Biochemist: A strand tryptophan stands out at this site on the TIGR03067 domain-containing protein.

The target reads: MLQGSWTLVSGEQDGVEIPAADLDEYHLTITGNRHLVQWAGAVLEGTHTIDESQTPIAIDSADSVGPFEGMSLKGIVELDGNQLNICFAAPGQPRPTEFTTRDNKATVLHRWKRQDQ

The starting minibinder reads: MTWLETIREQAKKLARKLAKEGKLSPEELFERVEKGVEITPNLTKAQKEKILAKLYAFREKVGKKGKASQEELEAILDKIFQ

Backbone model:
Amino acid sequence: MLQGSWTLVSGEQDGVEIPAADLDEYHLTITGNRHLVQWAGAVLEGTHTIDESQTPIAIDSADSVGPFEGMSLKGIVELDGNQLNICFAAPGQPRPTEFTTRDNKATVLHRWKRQDQ
Amino acid sequence: MTWLETIREQAKKLARKLAKEGKLSPEELFERVEKGVEITPNLTKAQKEKILAKLYAFREKVGKKGKASQEELEAILDKIFQ
Repeated sequence: MLQGSWTLVSGEQDGVEIPAADLDEYHLTITGNRHLVQWAGAVLEGTHTIDESQTPIAIDSADSVGPFEGMSLKGIVELDGNQLNICFAAPGQPRPTEFTTRDNKATVLHRWKRQDQ
Repeated sequence: MTWLETIREQAKKLARKLAKEGKLSPEELFERVEKGVEITPNLTKAQKEKILAKLYAFREKVGKKGKASQEELEAILDKIFQ
């Protein structure tokens, strides 16, 4: 399941990869329907809901302290063992249907691995 | 539309909301935008550094004047999130 602590393996935004040197700065913690994302000293908290009846599995995220308050993100998620991939569309954009940002639909994709204790 | 362009439009939307509420000031807007940019996981480190450098430069310029219209502030946001 999504529960646990995750470190970033790769990421891309609008078809541009996150530099490898920056990946170690990303950390995600999921507890129940809450998430905490850390990046470069910044911390973002939020809640999410999962709809497993969808293919890909749908996730809606509501961040309590987003850059511009009240931002709601529609995304998709897939879990394969200890690999967690999450793709979000920008606020106000339709939910993505694929785990890619190459079509310039204002999307971000993060690929996470479960952190060892 | 790119992720950055979406963030820019959200920042301008915030400025319009503050203006409608009678709360828009350069200080209030820049503080909220700075915080938002600092905490988001959805901008790259390079994007954040570039945006914040521009934000600090504009904050200094406007601080010396002490005033800026809503139109001026929105134009500044267009430049900050370029």

Structural biologist: That is target Trp39, which meets the binder's third helix. All structures and outcomes here are computed, not measured. Replacements are always in the binder, and the residues they touch are the target's.

Biochemist: Loop residue Met1 makes a backbone hydrogen bond with target Ala106. Does M1Q improve affinity?

Structural biologist: No, predicted affinity is steady, so Met1 stays. Glutamine trades that bond for one to Gln93, perhaps an even exchange.

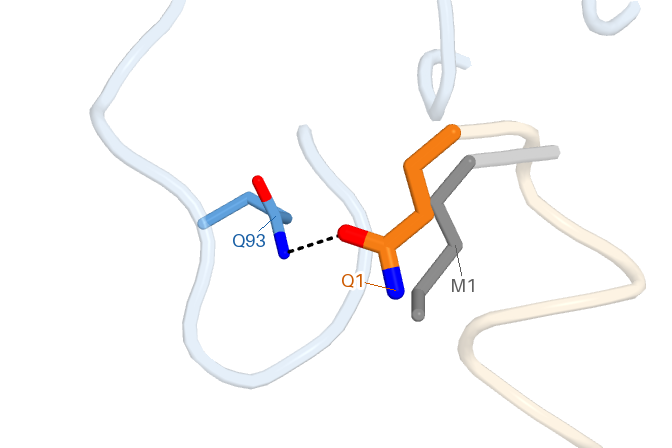
M1Q beside Gln93, with the old side chain gray, the new one orange and target residues blue. Throughout, dashed lines are the polar contacts of just the one model drawn; the text goes by what most predictions agree on, which may be fewer bonds.

Biochemist: Thr6, in helix 1, rests on Ala90. Does the T6V variant bind more tightly than the running best?

Structural biologist: Yes, more tightly in the prediction, and it is kept. Valine reaches Ala90, Pro91 and Gln93. Exchanging a hydroxyl for a methyl probably suits this largely nonpolar loop patch.

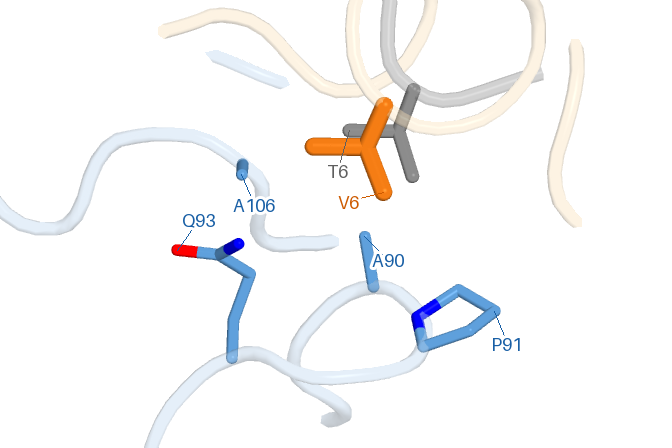
T6V with target Ala90, Pro91, Gln93 and Ala106.

Biochemist: With Val6 in place, Met1 still bonds to Ala106. Does binding survive M1Q intact?

Structural biologist: No, modelled binding weakens, so Met1 remains. Glutamine keeps the backbone bond and adds one to Gln93, which leaves the decline unexplained.

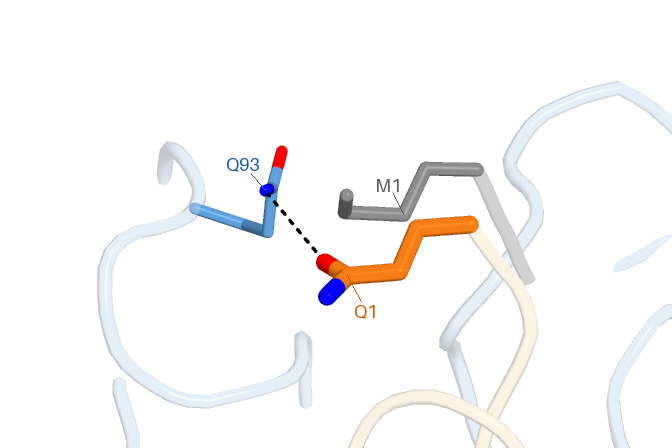
M1Q near target Gln93.

Biochemist: Gly36, in helix 2, only grazes Val65, Pro67 and Phe68. Does G36Y make the binder stick better?

Structural biologist: Yes, it improves predicted binding and is carried forward. Tyrosine lies against Gly66 and Pro67, plausibly covering loop surface that glycine leaves bare, though contacts also shift elsewhere.

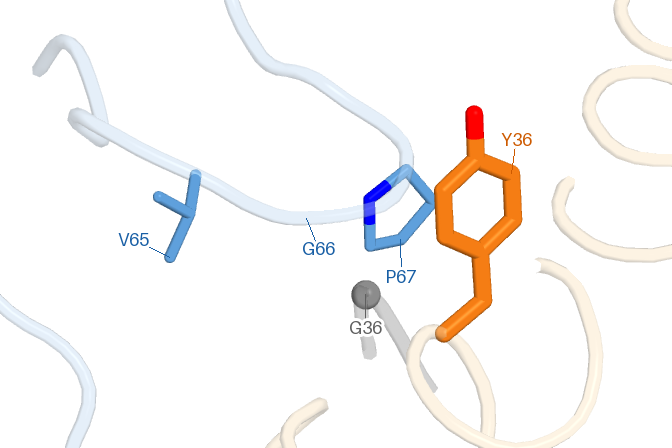
G36Y with target Val65, Gly66 and Pro67.

Biochemist: Ile39, also in helix 2, contacts Ala42, Val65 and Gly66. Claim: the I39L variant and the running best bind about equally. True or false?

Structural biologist: False; it is predicted to bind worse. Leucine retains only Val65, suggesting that the position of the branch matters.

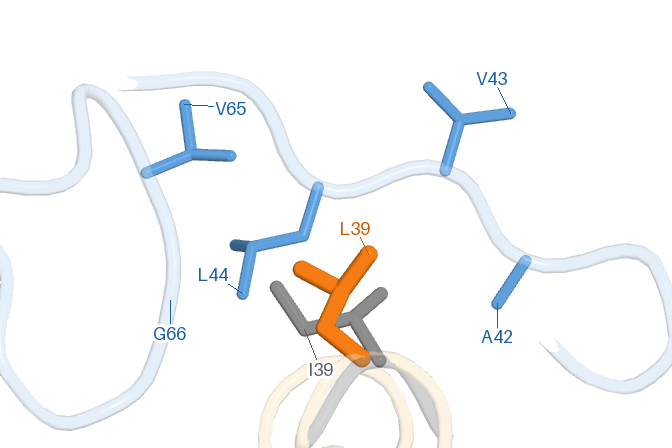
I39L with target Ala42, Leu44, Val65 and Gly66.

Biochemist: Back at Ile39, with those same contacts, does I39M improve affinity?

Structural biologist: No, computed affinity drops, and isoleucine stays. Methionine holds Val65 and Gly66 but, like leucine, loses Ala42. Isoleucine's shape seems better at bridging the target's strand and loop.

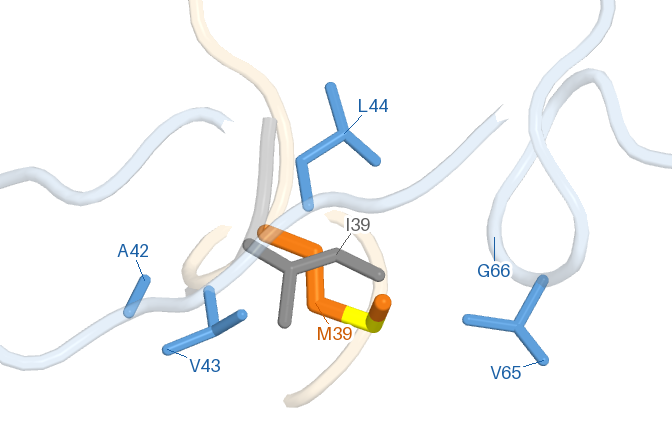
I39M with target Ala42, Leu44, Val65 and Gly66.

Biochemist: Gln10, in helix 1, touches Pro67, Phe68 and Met71 and hydrogen-bonds to the Pro67 backbone. Does the Q10N variant bind more tightly?

Structural biologist: Yes, it is expected to, and it becomes the running best. Asparagine keeps Pro67 and Phe68 but loses Met71 and the hydrogen bond. Binder Trp3 shifts its packing from target Asp14 and Phe68 to Gln13 and Leu73, so the shorter amide may let the helix settle better.

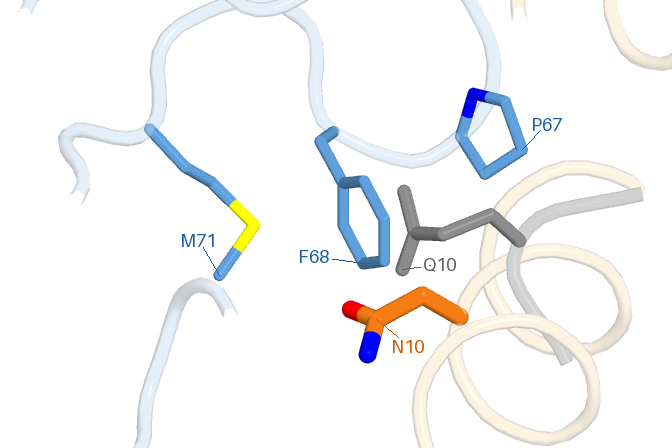
Q10N with target Pro67, Phe68 and Met71.

Biochemist: Loop residue Pro41 nestles against Val37, Trp39 and Leu44, with its backbone bonded to His110. Does binding survive P41S intact?

Structural biologist: No, predicted binding weakens greatly, so proline stays. Serine merely brushes Gln13, Leu44 and His110. The ring probably both fills a hydrophobic patch and stiffens the binder's loop.

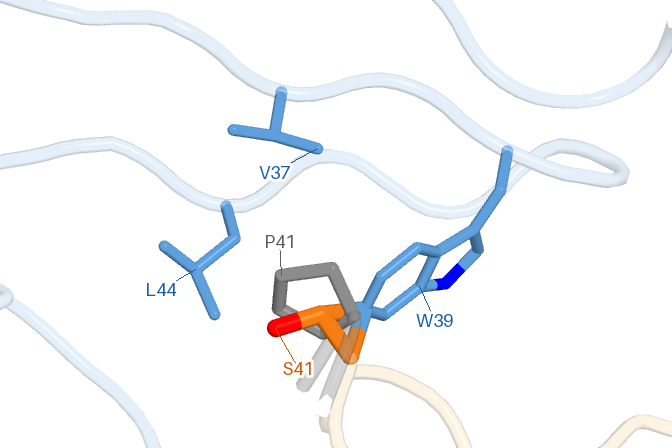
P41S with target Val37, Trp39 and Leu44.

Biochemist: In this round's running best, Met1 retains its Ala106 bond. Does M1Q make this version stick better?

Structural biologist: No, modelled binding stays roughly where it was, and Met1 is retained. Glutamine bonds to both Ala106 and Gln93, but the added bond apparently earns little.

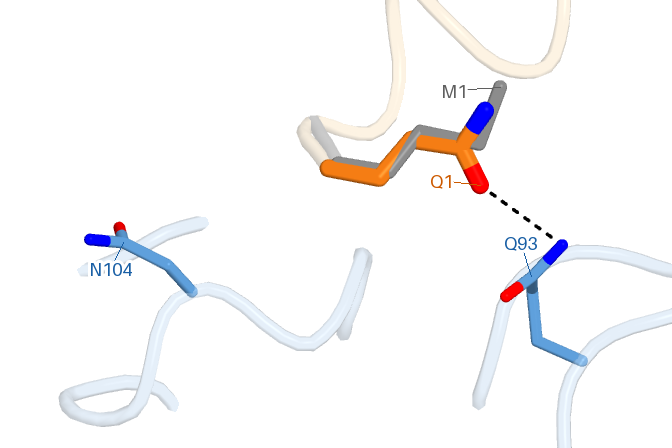
M1Q with target Gln93 and Asn104.

Biochemist: Gln47, in helix 3, hydrogen-bonds to Gln13. Claim: Q47L leaves binding about equal. True or false?

Structural biologist: False; the variant is predicted to bind far worse and is dropped. Leucine finds no stable contact, and its side chain cannot hydrogen-bond. Losing that polar link is the likely cost, along with some helix 1 packing.

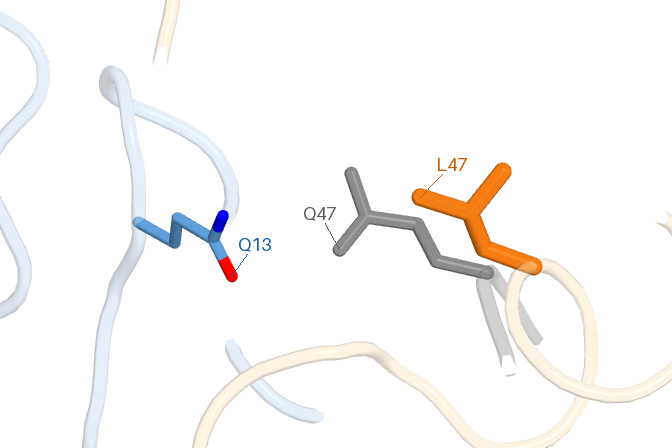
Q47L beside target Gln13.

Biochemist: Loop residue Leu43 only skims Gln13, Tyr26 and Trp39. Does L43V improve affinity?

Structural biologist: No, computed affinity drops sharply, so leucine stays. The variant cannot be placed reliably on the target. Leucine's light contacts don't explain that; perhaps it supports the loop's shape.

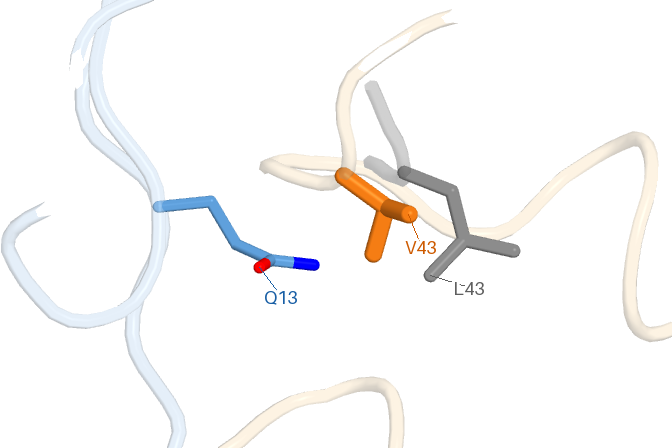
L43V laid onto the earlier design's pose, beside target Gln13.

Biochemist: Tyr36 now sits against Val65, Pro67 and Phe68. Does the Y36L variant bind more tightly than the running best?

Structural biologist: No, far less tightly in the prediction, and tyrosine remains. The variant's placement is too uncertain to read contacts from. Since tyrosine beats both glycine and leucine, its broad, flat ring may be what suits this loop.

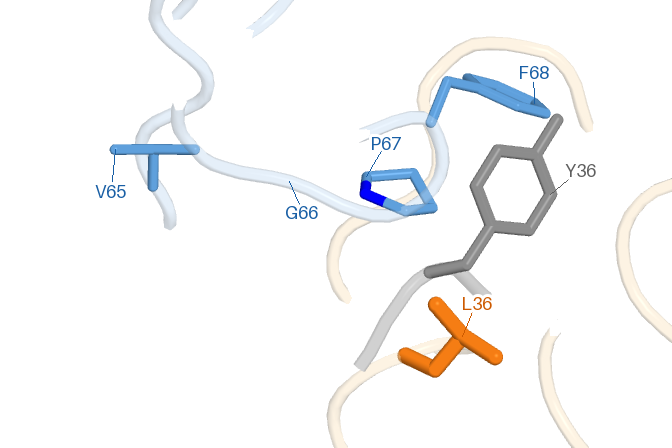
Y36L with target Val65, Gly66, Pro67 and Phe68.

Biochemist: Lys48, in helix 3, leans on Trp39. Does binding survive K48R intact?

Structural biologist: Yes, intact as modelled, but without a gain lysine stays. Arginine keeps Trp39 and adds a hydrogen bond to the Ala40 backbone. Either long, positive side chain seems to suit the aromatic ring.

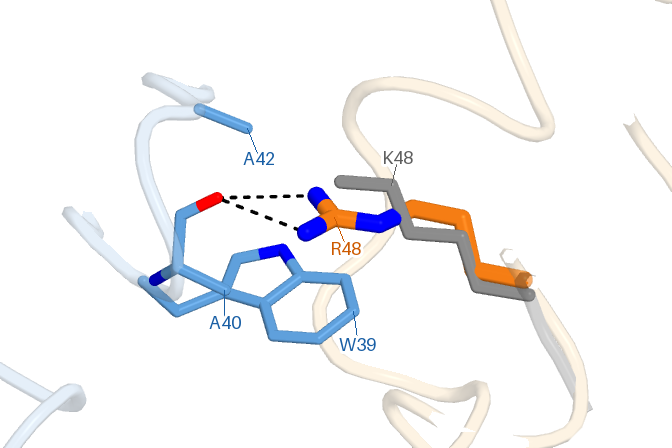
K48R with target Trp39, Ala40 and Ala42.

Biochemist: Loop residue Thr40 hydrogen-bonds through its backbone to Trp39. Does T40D make the binder stick better?

Structural biologist: No, it makes predicted binding much worse and is set aside. Aspartate loses the bond and hardly reaches Trp39, while helix 1 sheds contacts with Pro67 and Phe68. A charge here may disturb the loop and shift the binder.

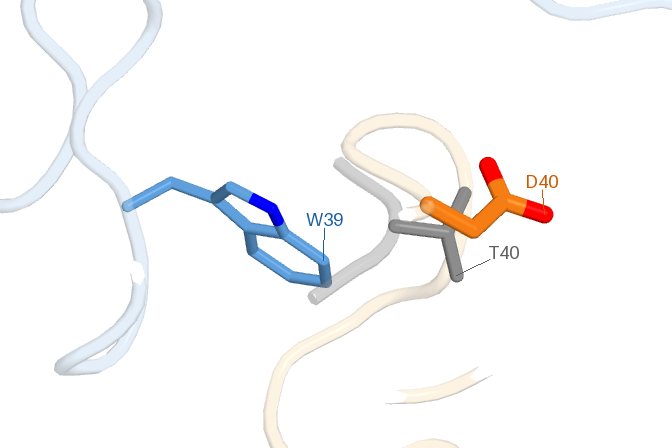
T40D beside target Trp39.

Biochemist: Lys35, in helix 2, scarcely meets Val65. Claim: the K35W variant and the running best bind about equally. True or false?

Structural biologist: False; it is expected to bind far worse, so lysine remains. Tryptophan contacts Val65 and Gly66, but binder Trp3, Val6 and Ala11 lose packing against Gln13, Gln93 and Pro67, respectively. The added bulk may unseat helix 1.

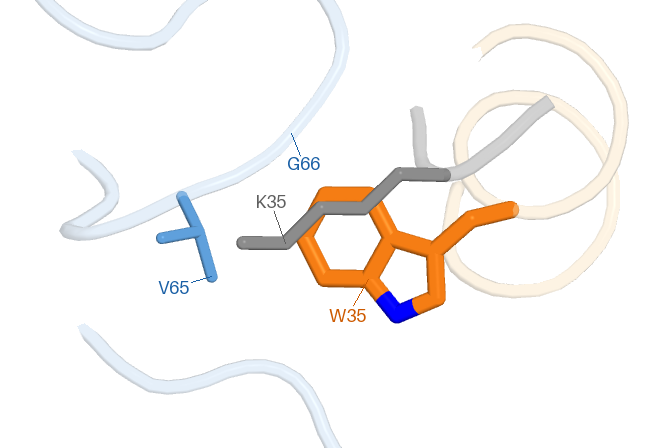
K35W with target Val65 and Gly66.

Biochemist: Leu43 still lies lightly against Gln13, Tyr26 and Trp39. Does L43E improve affinity?

Structural biologist: No, predicted affinity falls steeply, and leucine is kept. No trustworthy arrangement of the complex emerges. With both valine and glutamate faring badly, the loop may need leucine's shape as well as its nonpolar character.

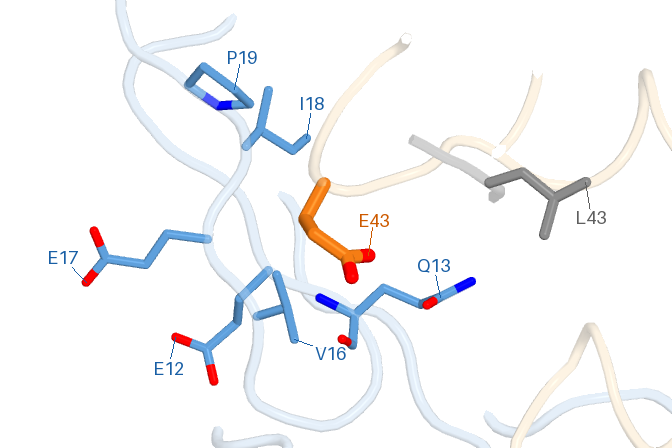
L43E laid onto the earlier design's pose, near target Glu12, Gln13, Val16 and Glu17.

Biochemist: Which design is best overall?

Structural biologist: The one carrying T6V+Q10N+G36Y. It is predicted to bind far better than the starting design, with a confidently modelled interface.

Its sequence is: MTWLEVIRENAKKLARKLAKEGKLSPEELFERVEKYVEITPNLTKAQKEKILAKLYAFREKVGKKGKASQEELEAILDKIFQ

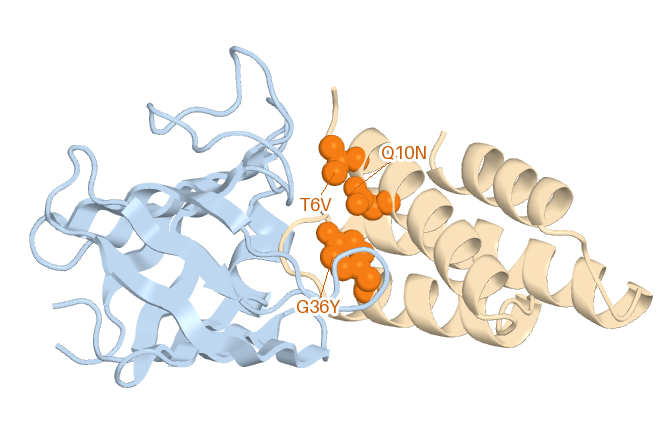
The final complex, with the target pale blue, the binder pale orange and the side chains of T6V+Q10N+G36Y as orange spheres.

Biochemist: What does this target want from a binder?

Structural biologist: The predictions favor closely fitted packing on two target loops. Binder Val6 offers a small nonpolar side chain near target Ala90, while a short amide at binder position 10 and an aromatic ring at 36 meet target Pro67 and Phe68. Around target Trp39, they favor isoleucine at binder position 39, threonine at 40, proline at 41, leucine at 43 and either lysine or arginine at 48. Binder position 47 appears to need a hydrogen-bonding partner for target Gln13.

Binder Trp3 packs extensively, and binder Lys45 forms a salt bridge with target Glu25, though no replacement tests either.

The predictions argue against reshaping binder Ile39, or placing tryptophan at 35, leucine at 36 or 47, serine at 41, valine at 43, or acids at 40 or 43. Glutamine at position 1 brings no gain. Overall, they favor preserving the binder's loop between helices 2 and 3, even where it touches the target only lightly, and choosing side chains for fit, since extra contacts alone do not assure better predicted binding.